The target is a Nudix hydrolase domain-containing protein.

Target sequence: MPTEPLRCAGALIVDDDGRIFIQRRSPDRRLFPNTWDIVGGHLEAGEGLEDALRREVEEETGWTVSVVLGTVGEYTYTGDDGIERVETDFLVRVDGDLGRPRLEPGKHTEWRWITESEASVLDEHRDLNNGLIRRIADDGFAALHLLGL

Starting minibinder sequence: MTKDEQYELAFKILREHEESIEKAIEEYRGDRKKIKVTSMSFYNPPKDEEPDRYILALVMTNEGYYLAELDGDDIKILKEYN

The predicted pose of the binder on its target:
Amino acid sequence: MPTEPLRCAGALIVDDDGRIFIQRRSPDRRLFPNTWDIVGGHLEAGEGLEDALRREVEEETGWTVSVVLGTVGEYTYTGDDGIERVETDFLVRVDGDLGRPRLEPGKHTEWRWITESEASVLDEHRDLNNGLIRRIADDGFAALHLLGL
Amino acid sequence: MTKDEQYELAFKILREHEESIEKAIEEYRGDRKKIKVTSMSFYNPPKDEEPDRYILALVMTNEGYYLAELDGDDIKILKEYN
Repeated sequence: MPTEPLRCAGALIVDDDGRIFIQRRSPDRRLFPNTWDIVGGHLEAGEGLEDALRREVEEETGWTVSVVLGTVGEYTYTGDDGIERVETDFLVRVDGDLGRPRLEPGKHTEWRWITESEASVLDEHRDLNNGLIRRIADDGFAALHLLGL
Repeated sequence: MTKDEQYELAFKILREHEESIEKAIEEYRGDRKKIKVTSMSFYNPPKDEEPDRYILALVMTNEGYYLAELDGDDIKILKEYN
């Protein structure tokens, strides 16, 4: 039975060296357990995309979005729950100690800054949606190059 | 128009033109390879007046990245990257 897709916002957080921040979902998660992911989540009722983006970054890392550099794209995918999602992803910079994120307890178990040459780590343990998280990262790196960053 | 409304409208316009953009890129290339858009983003927000005029888009495909200008239904491929 078709339902209206859930709306999501995601953040490709970029450091001064052009690396992108990724975090590992806990094995206990119902959706995409034990996979590498970017920061992001569902919009709450009445919430706009930038509000959700800023909230998710703060909740998942303890950092504050300092600059929205631009959009990466809009992506449709199906979660492990069978529900379709439309995600808008952004390139952002943040304020905070980039070596010391505050990961949400019980939700993410690891974190990493990756270069473009390291993006294949995103293929590990993630079969659904034909490698969408890797494509999002590749698109983000391409957008960084076009922005001269 | 709010920033959220600009994002949503820009992506809606890009989505509505995806097949036309693919065909425009195929014509630009001239090599008969099938183009599939994998993602799109935009450089400039839609204007409050005439929001579908002169949208500059970054188009990501299976055969590289393209800068496109959308002006209503008219699509011009301006540049190919890598």

All structures and binding outcomes here are computational predictions, and none has been measured.

## Mutant 1: F11→N

Replacing F11 with asparagine in the binder's first helix sharply reduces predicted binding. The phenyl ring lies across the target's strand residues T71, G73, E74 and T88. The mutant has no reliable modelled pose, but a small polar amide is probably a poor cover for such a broad patch.

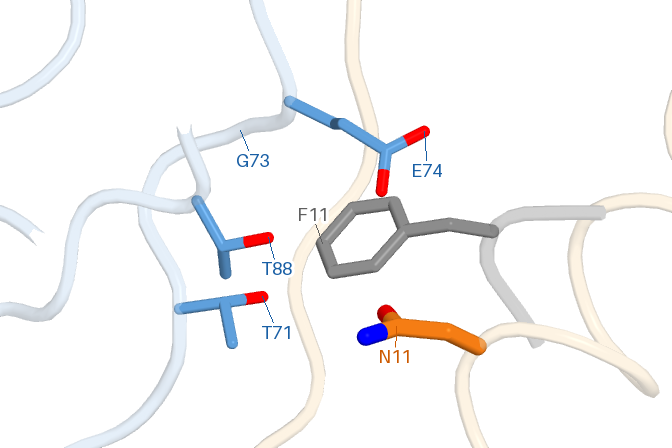
F11→N beside target T71, G73, E74 and T88, with the old side chain gray, the new one orange and target residues blue. Throughout, dashed lines are the polar contacts of just the one model drawn; the text counts only contacts that most of the models share.

## Mutant 2: Y65→S

Predicted binding is reduced by Y65→S, in the binder's third strand. Tyrosine rests against A142 on a target helix. Serine may be too short to reach that surface, though the mutant's placement is too uncertain to confirm it.

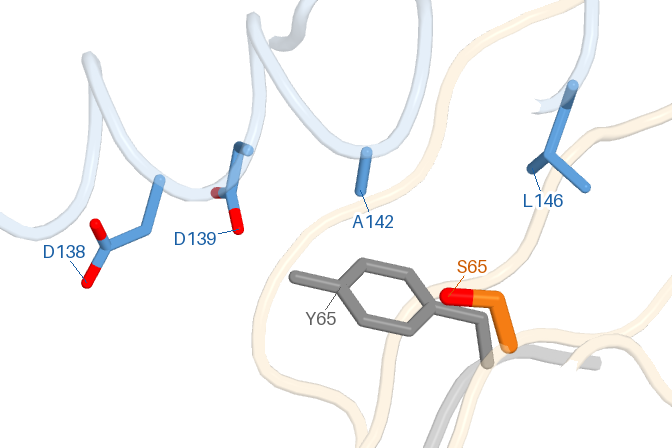
Y65→S with target D138, D139, A142 and L146.

## Mutant 3: D4→L

D4→L, early in the binder's first helix, greatly reduces predicted binding. Aspartate sits against target G48 and L49 and hydrogen-bonds to the backbone of L49 and E50. No dependable pose emerges with leucine, whose inability to make those side-chain bonds is the likely cause.

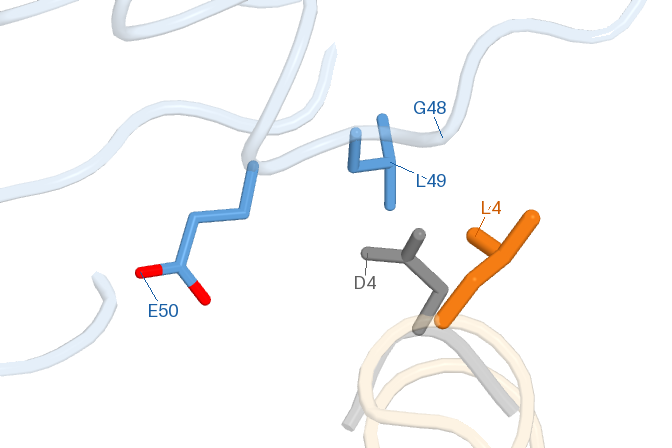
D4→L near target G48, L49 and E50.

## Mutant 4: F42→N

With F42→N in the binder's first strand, predicted binding falls steeply. Phenylalanine leans on target T71, while the mutant cannot be placed with confidence. Losing the ring's nonpolar surface plausibly leaves that threonine poorly covered.

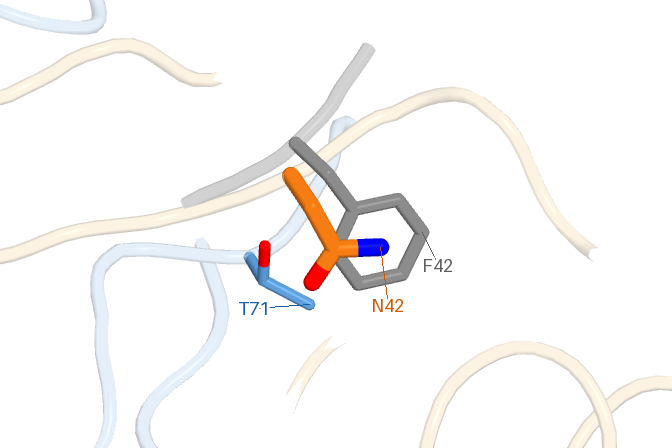
F42→N laid onto the earlier design's pose, beside target T71.

## Mutant 5: Y7→L

The first-helix replacement Y7→L reduces predicted binding. Tyrosine contacts target E50, T71 and F90 and hydrogen-bonds to E50. The new contacts are uncertain, but leucine has neither a flat ring nor a polar group, and this site may want either or both.

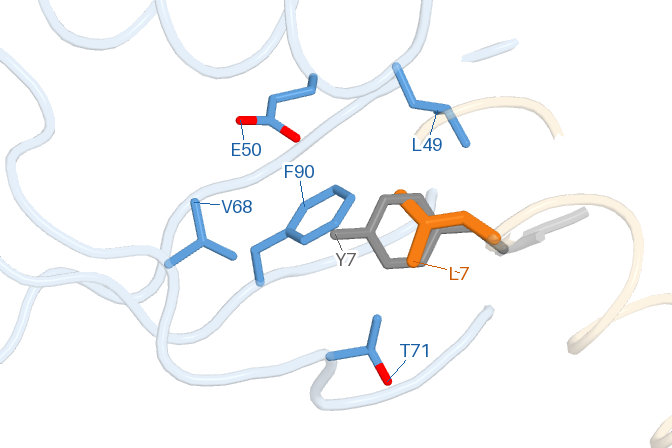
Y7→L among target L49, E50, V68, T71 and F90.

## Mutant 6: S39→W

Predicted binding is much reduced by S39→W, in the binder's first strand. The small serine sits against target Y75. Tryptophan may be too bulky for the space, although there is no trustworthy mutant pose in which to check for a clash.

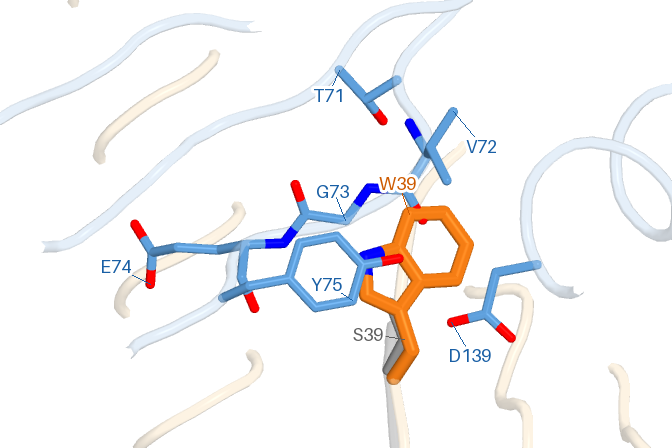
S39→W laid onto the earlier design's pose, with target T71 through Y75 and D139.

## Mutant 7: L58→I

L58→I, in the binder's second strand, greatly improves predicted binding over the starting design. Leucine touches the target's helical residues A143 and L146, and isoleucine keeps both while adding L147. Branching closer to the backbone seems to suit this hydrophobic patch.

The gain comes even though binder E8 loses its salt bridge to target R7 and binder F11 loses contact with target T88. This mutant becomes the best design so far, and I58 is carried forward.

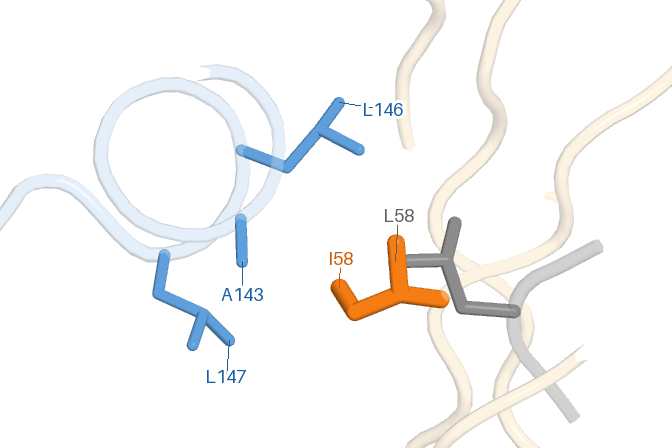
L58→I against target A143, L146 and L147.

## Mutant 8: Y81→F

Compared with the I58 design, Y81→F in the binder's fourth strand strongly reduces predicted binding. Both rings contact target A142, H145 and L146, but only tyrosine hydrogen-bonds to target E116. Since the replacement removes just the hydroxyl, that bond is the likeliest explanation.

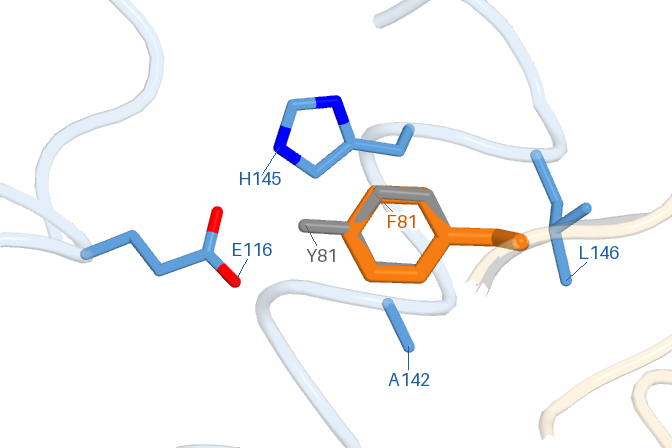
Y81→F with target E116, A142, H145 and L146.

## Mutant 9: F42→H

Predicted binding is reduced when the binder takes F42→H. The backbone hydrogen bonds to target T71 survive, but the side-chain packing against it does not. Binder Y43 gains contacts with target G70 and T71, while binder F11, S41 and I58 lose packing against target E74, T71 and L147, respectively. Together with F42→N, this suggests a preference for a nonpolar ring.

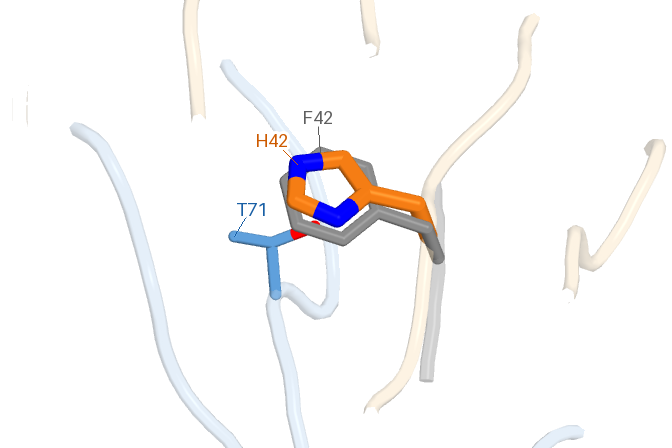
F42→H next to target T71.

## Mutant 10: S41→G

S41→G, in the binder's first strand, improves predicted binding. Serine contacts target T71 and V72 and hydrogen-bonds to their backbone, whereas glycine only grazes T71, V72 and G73. Elsewhere, binder F11 regains target G73 and T88, and binder R15 regains a salt bridge to target E74. Packing is lost between binder Y7 and target E50, and between binder I58 and target L146.

Removing the side chain may let the binder settle better against the target strand, outweighing the lost hydrogen bonds. The best design so far now carries G41 and I58.

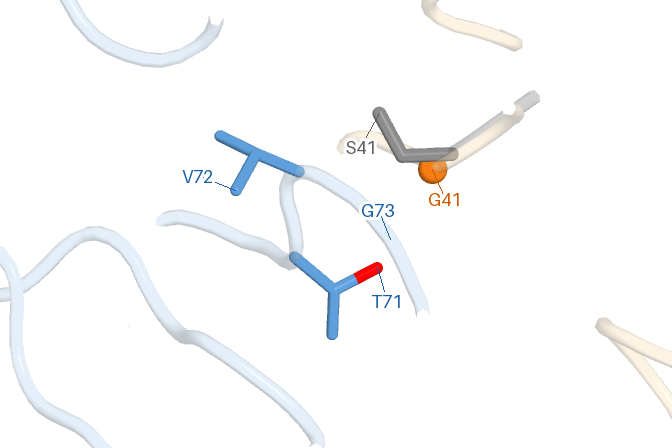
S41→G facing target T71, V72 and G73.

## Mutant 11: Y7→H

Y7→H leaves predicted binding about unchanged, so the binder keeps Y7. Histidine still contacts target T71 and F90, and its hydrogen bond goes to T71 instead of E50. Binder K3 now touches target E50, while the losses include binder R15's salt bridge to target E74. Given the leucine result, a ring that can hydrogen-bond appears to be the useful feature.

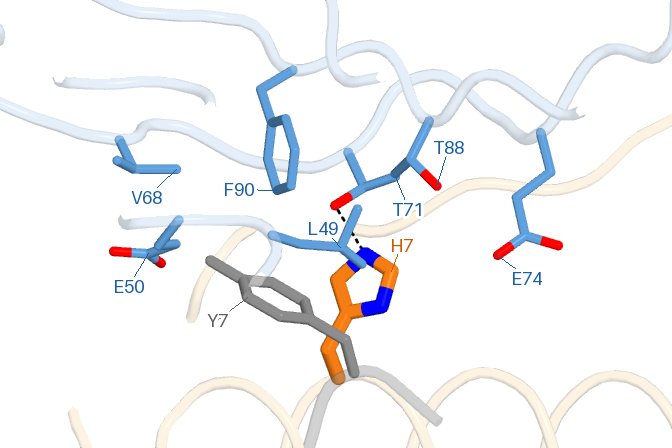
Y7→H with nearby target residues including E50, T71, E74 and F90.

## Mutant 12: Y65→H

Predicted binding is essentially unchanged by Y65→H, which is not carried forward. In the best design so far, tyrosine contacts target D139 and A142 and hydrogen-bonds to D139. Histidine retains only A142, while binder M60 shifts from target V72 toward A142 and A143. A ring reaching A142 may be enough, which would explain why histidine is tolerated and serine is not.

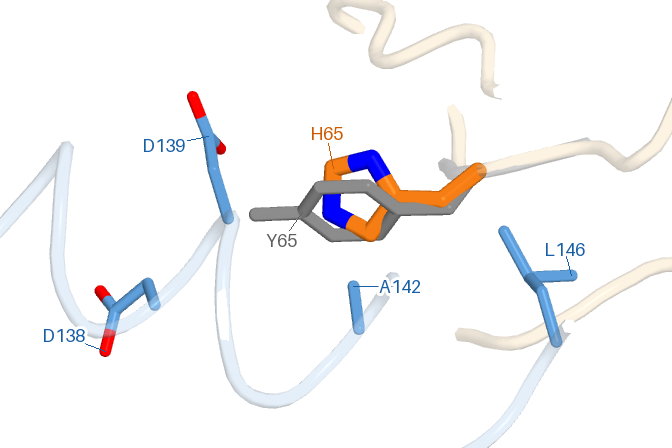
Y65→H beside target D138, D139, A142 and L146.

## Mutant 13: M40→S

M40→S, in the binder's first strand, causes a large reduction in predicted binding. Both residues merely brush target V72, G73 and E74, and a backbone hydrogen bond between binder N44 and target L69 disappears. These contacts do not explain so large an effect. Methionine might instead support the binder's own fold.

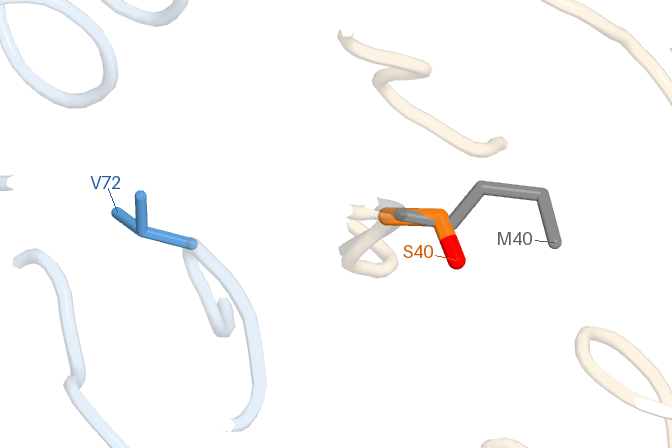
M40→S near target V72.

## Mutant 14: M60→Y

With M60→Y in the binder's second strand, predicted binding stays about the same. Tyrosine keeps methionine's contacts with target V72 and D139 and adds a hydrogen bond to the V72 backbone. Binder K3 gains a salt bridge to target E50, but binder F42 and N44 lose hydrogen bonds to target T71 and L69, respectively. The changes may offset each other, and M60 stays.

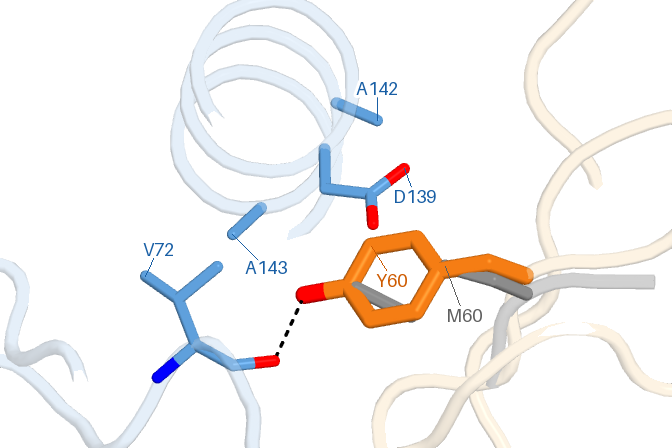
M60→Y among target V72, D139, A142 and A143.

## Mutant 15: G41→V

Predicted binding drops sharply with the binder replacement G41→V. Glycine lies just within reach of target T71, V72 and G73. Valine gives no reliable pose, and its branched side chain probably holds the two surfaces apart.

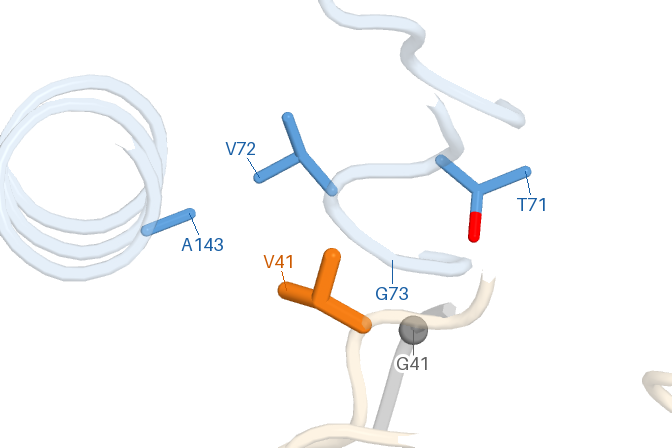
G41→V with target T71, V72, G73 and A143.

## Mutant 16: L67→V

L67→V, in the binder's third strand, reduces predicted binding. Both side chains touch target L146, while binder Y43 trades its contact with target L69 for a hydrogen bond to the backbone of target A143. The shorter valine may cover L146 less well, but the contacts leave the cause unclear.

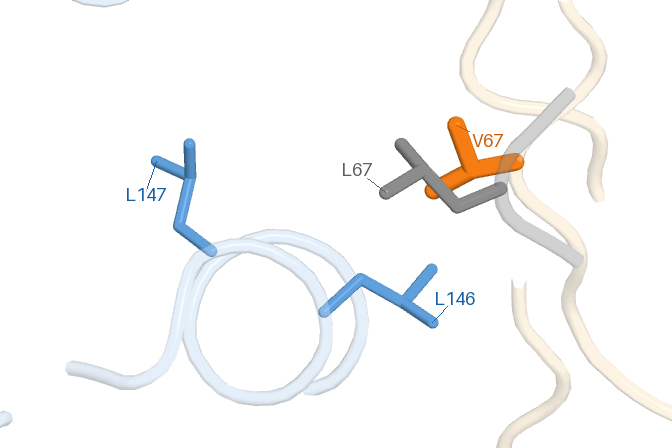
L67→V beside target L146 and L147.

## Mutant 17: Y43→T

Predicted binding is improved by Y43→T, in the loop after the binder's first strand. Tyrosine contacts target L69 and L147, and threonine keeps only L147. Binder K3 gains contact with target E50, and binder Y7 shifts its packing from target T71 to L49 and E50. Backbone hydrogen bonds from binder F42 to target T71 and from binder N44 to target L69 are lost, although F42 stays paired with the T71 backbone.

A smaller residue may ease the loop's fit, but similar shifts accompany M60→Y without a gain, so the reason is uncertain. T43 joins G41 and I58 in the best design so far.

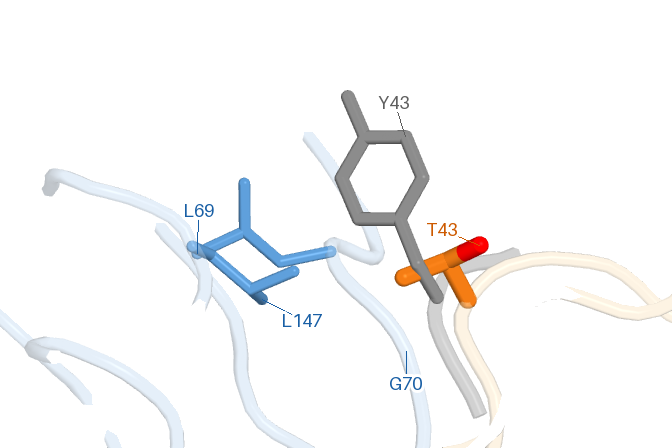
Y43→T near target L69, G70 and L147.

## Mutant 18: G41→Y

On the T43 design, G41→Y greatly reduces predicted binding. Glycine skims target T71, V72 and G73, while the tyrosine mutant cannot be confidently positioned. With serine, valine and tyrosine all behind glycine, lack of room is the simplest reading.

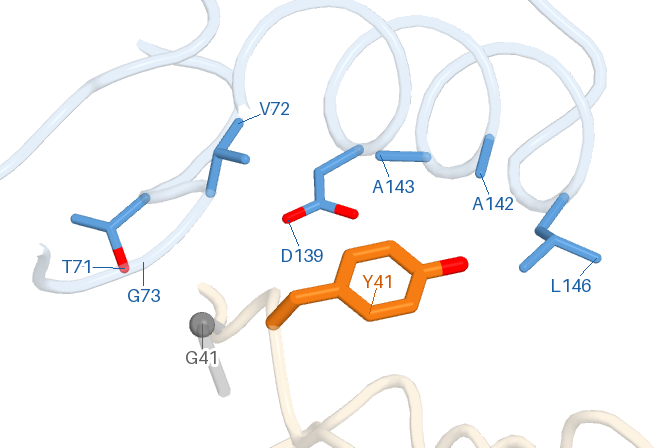
G41→Y with target residues including T71, V72, G73 and A143.

## What this target wants from a binder

The best design overall combines S41→G, Y43→T and L58→I. Its interface is confidently modelled, and its predicted binding is greatly improved over the start.

Final sequence: MTKDEQYELAFKILREHEESIEKAIEEYRGDRKKIKVTSMGFTNPPKDEEPDRYILAIVMTNEGYYLAELDGDDIKILKEYN

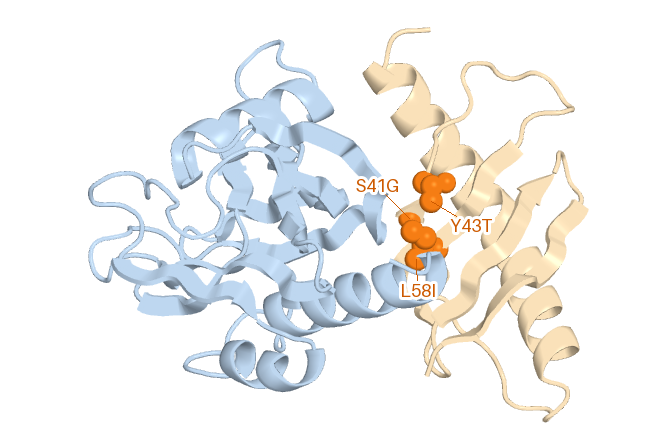
The final complex, with the target pale blue, the binder pale orange and side chains that differ from the start as orange spheres.

Along the target strand from T71 to Y75, the predictions favor nonpolar rings at binder positions 11 and 42, glycine at 41 and a small residue such as serine at 39. Binder M40 is worth keeping despite its slight contact. Around target G48 to E50, they favor an aspartate at binder position 4 that bonds to the backbone, and a hydrogen-bonding ring, tyrosine or histidine, at 7.

Against the target's helical surface from D139 to L147, the preferred binder residues are isoleucine at 58, leucine at 67 and the compact threonine at 43. Position 60 accepts methionine or tyrosine, and 65 accepts tyrosine or histidine. Position 81 favors tyrosine, whose hydroxyl reaches target E116.

The predictions argue against bulk at binder positions 39 and 41, polar substitutes for F11 or F42, and shortening M40, Y65 or L67. They also disfavor stripping the hydrogen-bonding groups from D4, Y7 or Y81.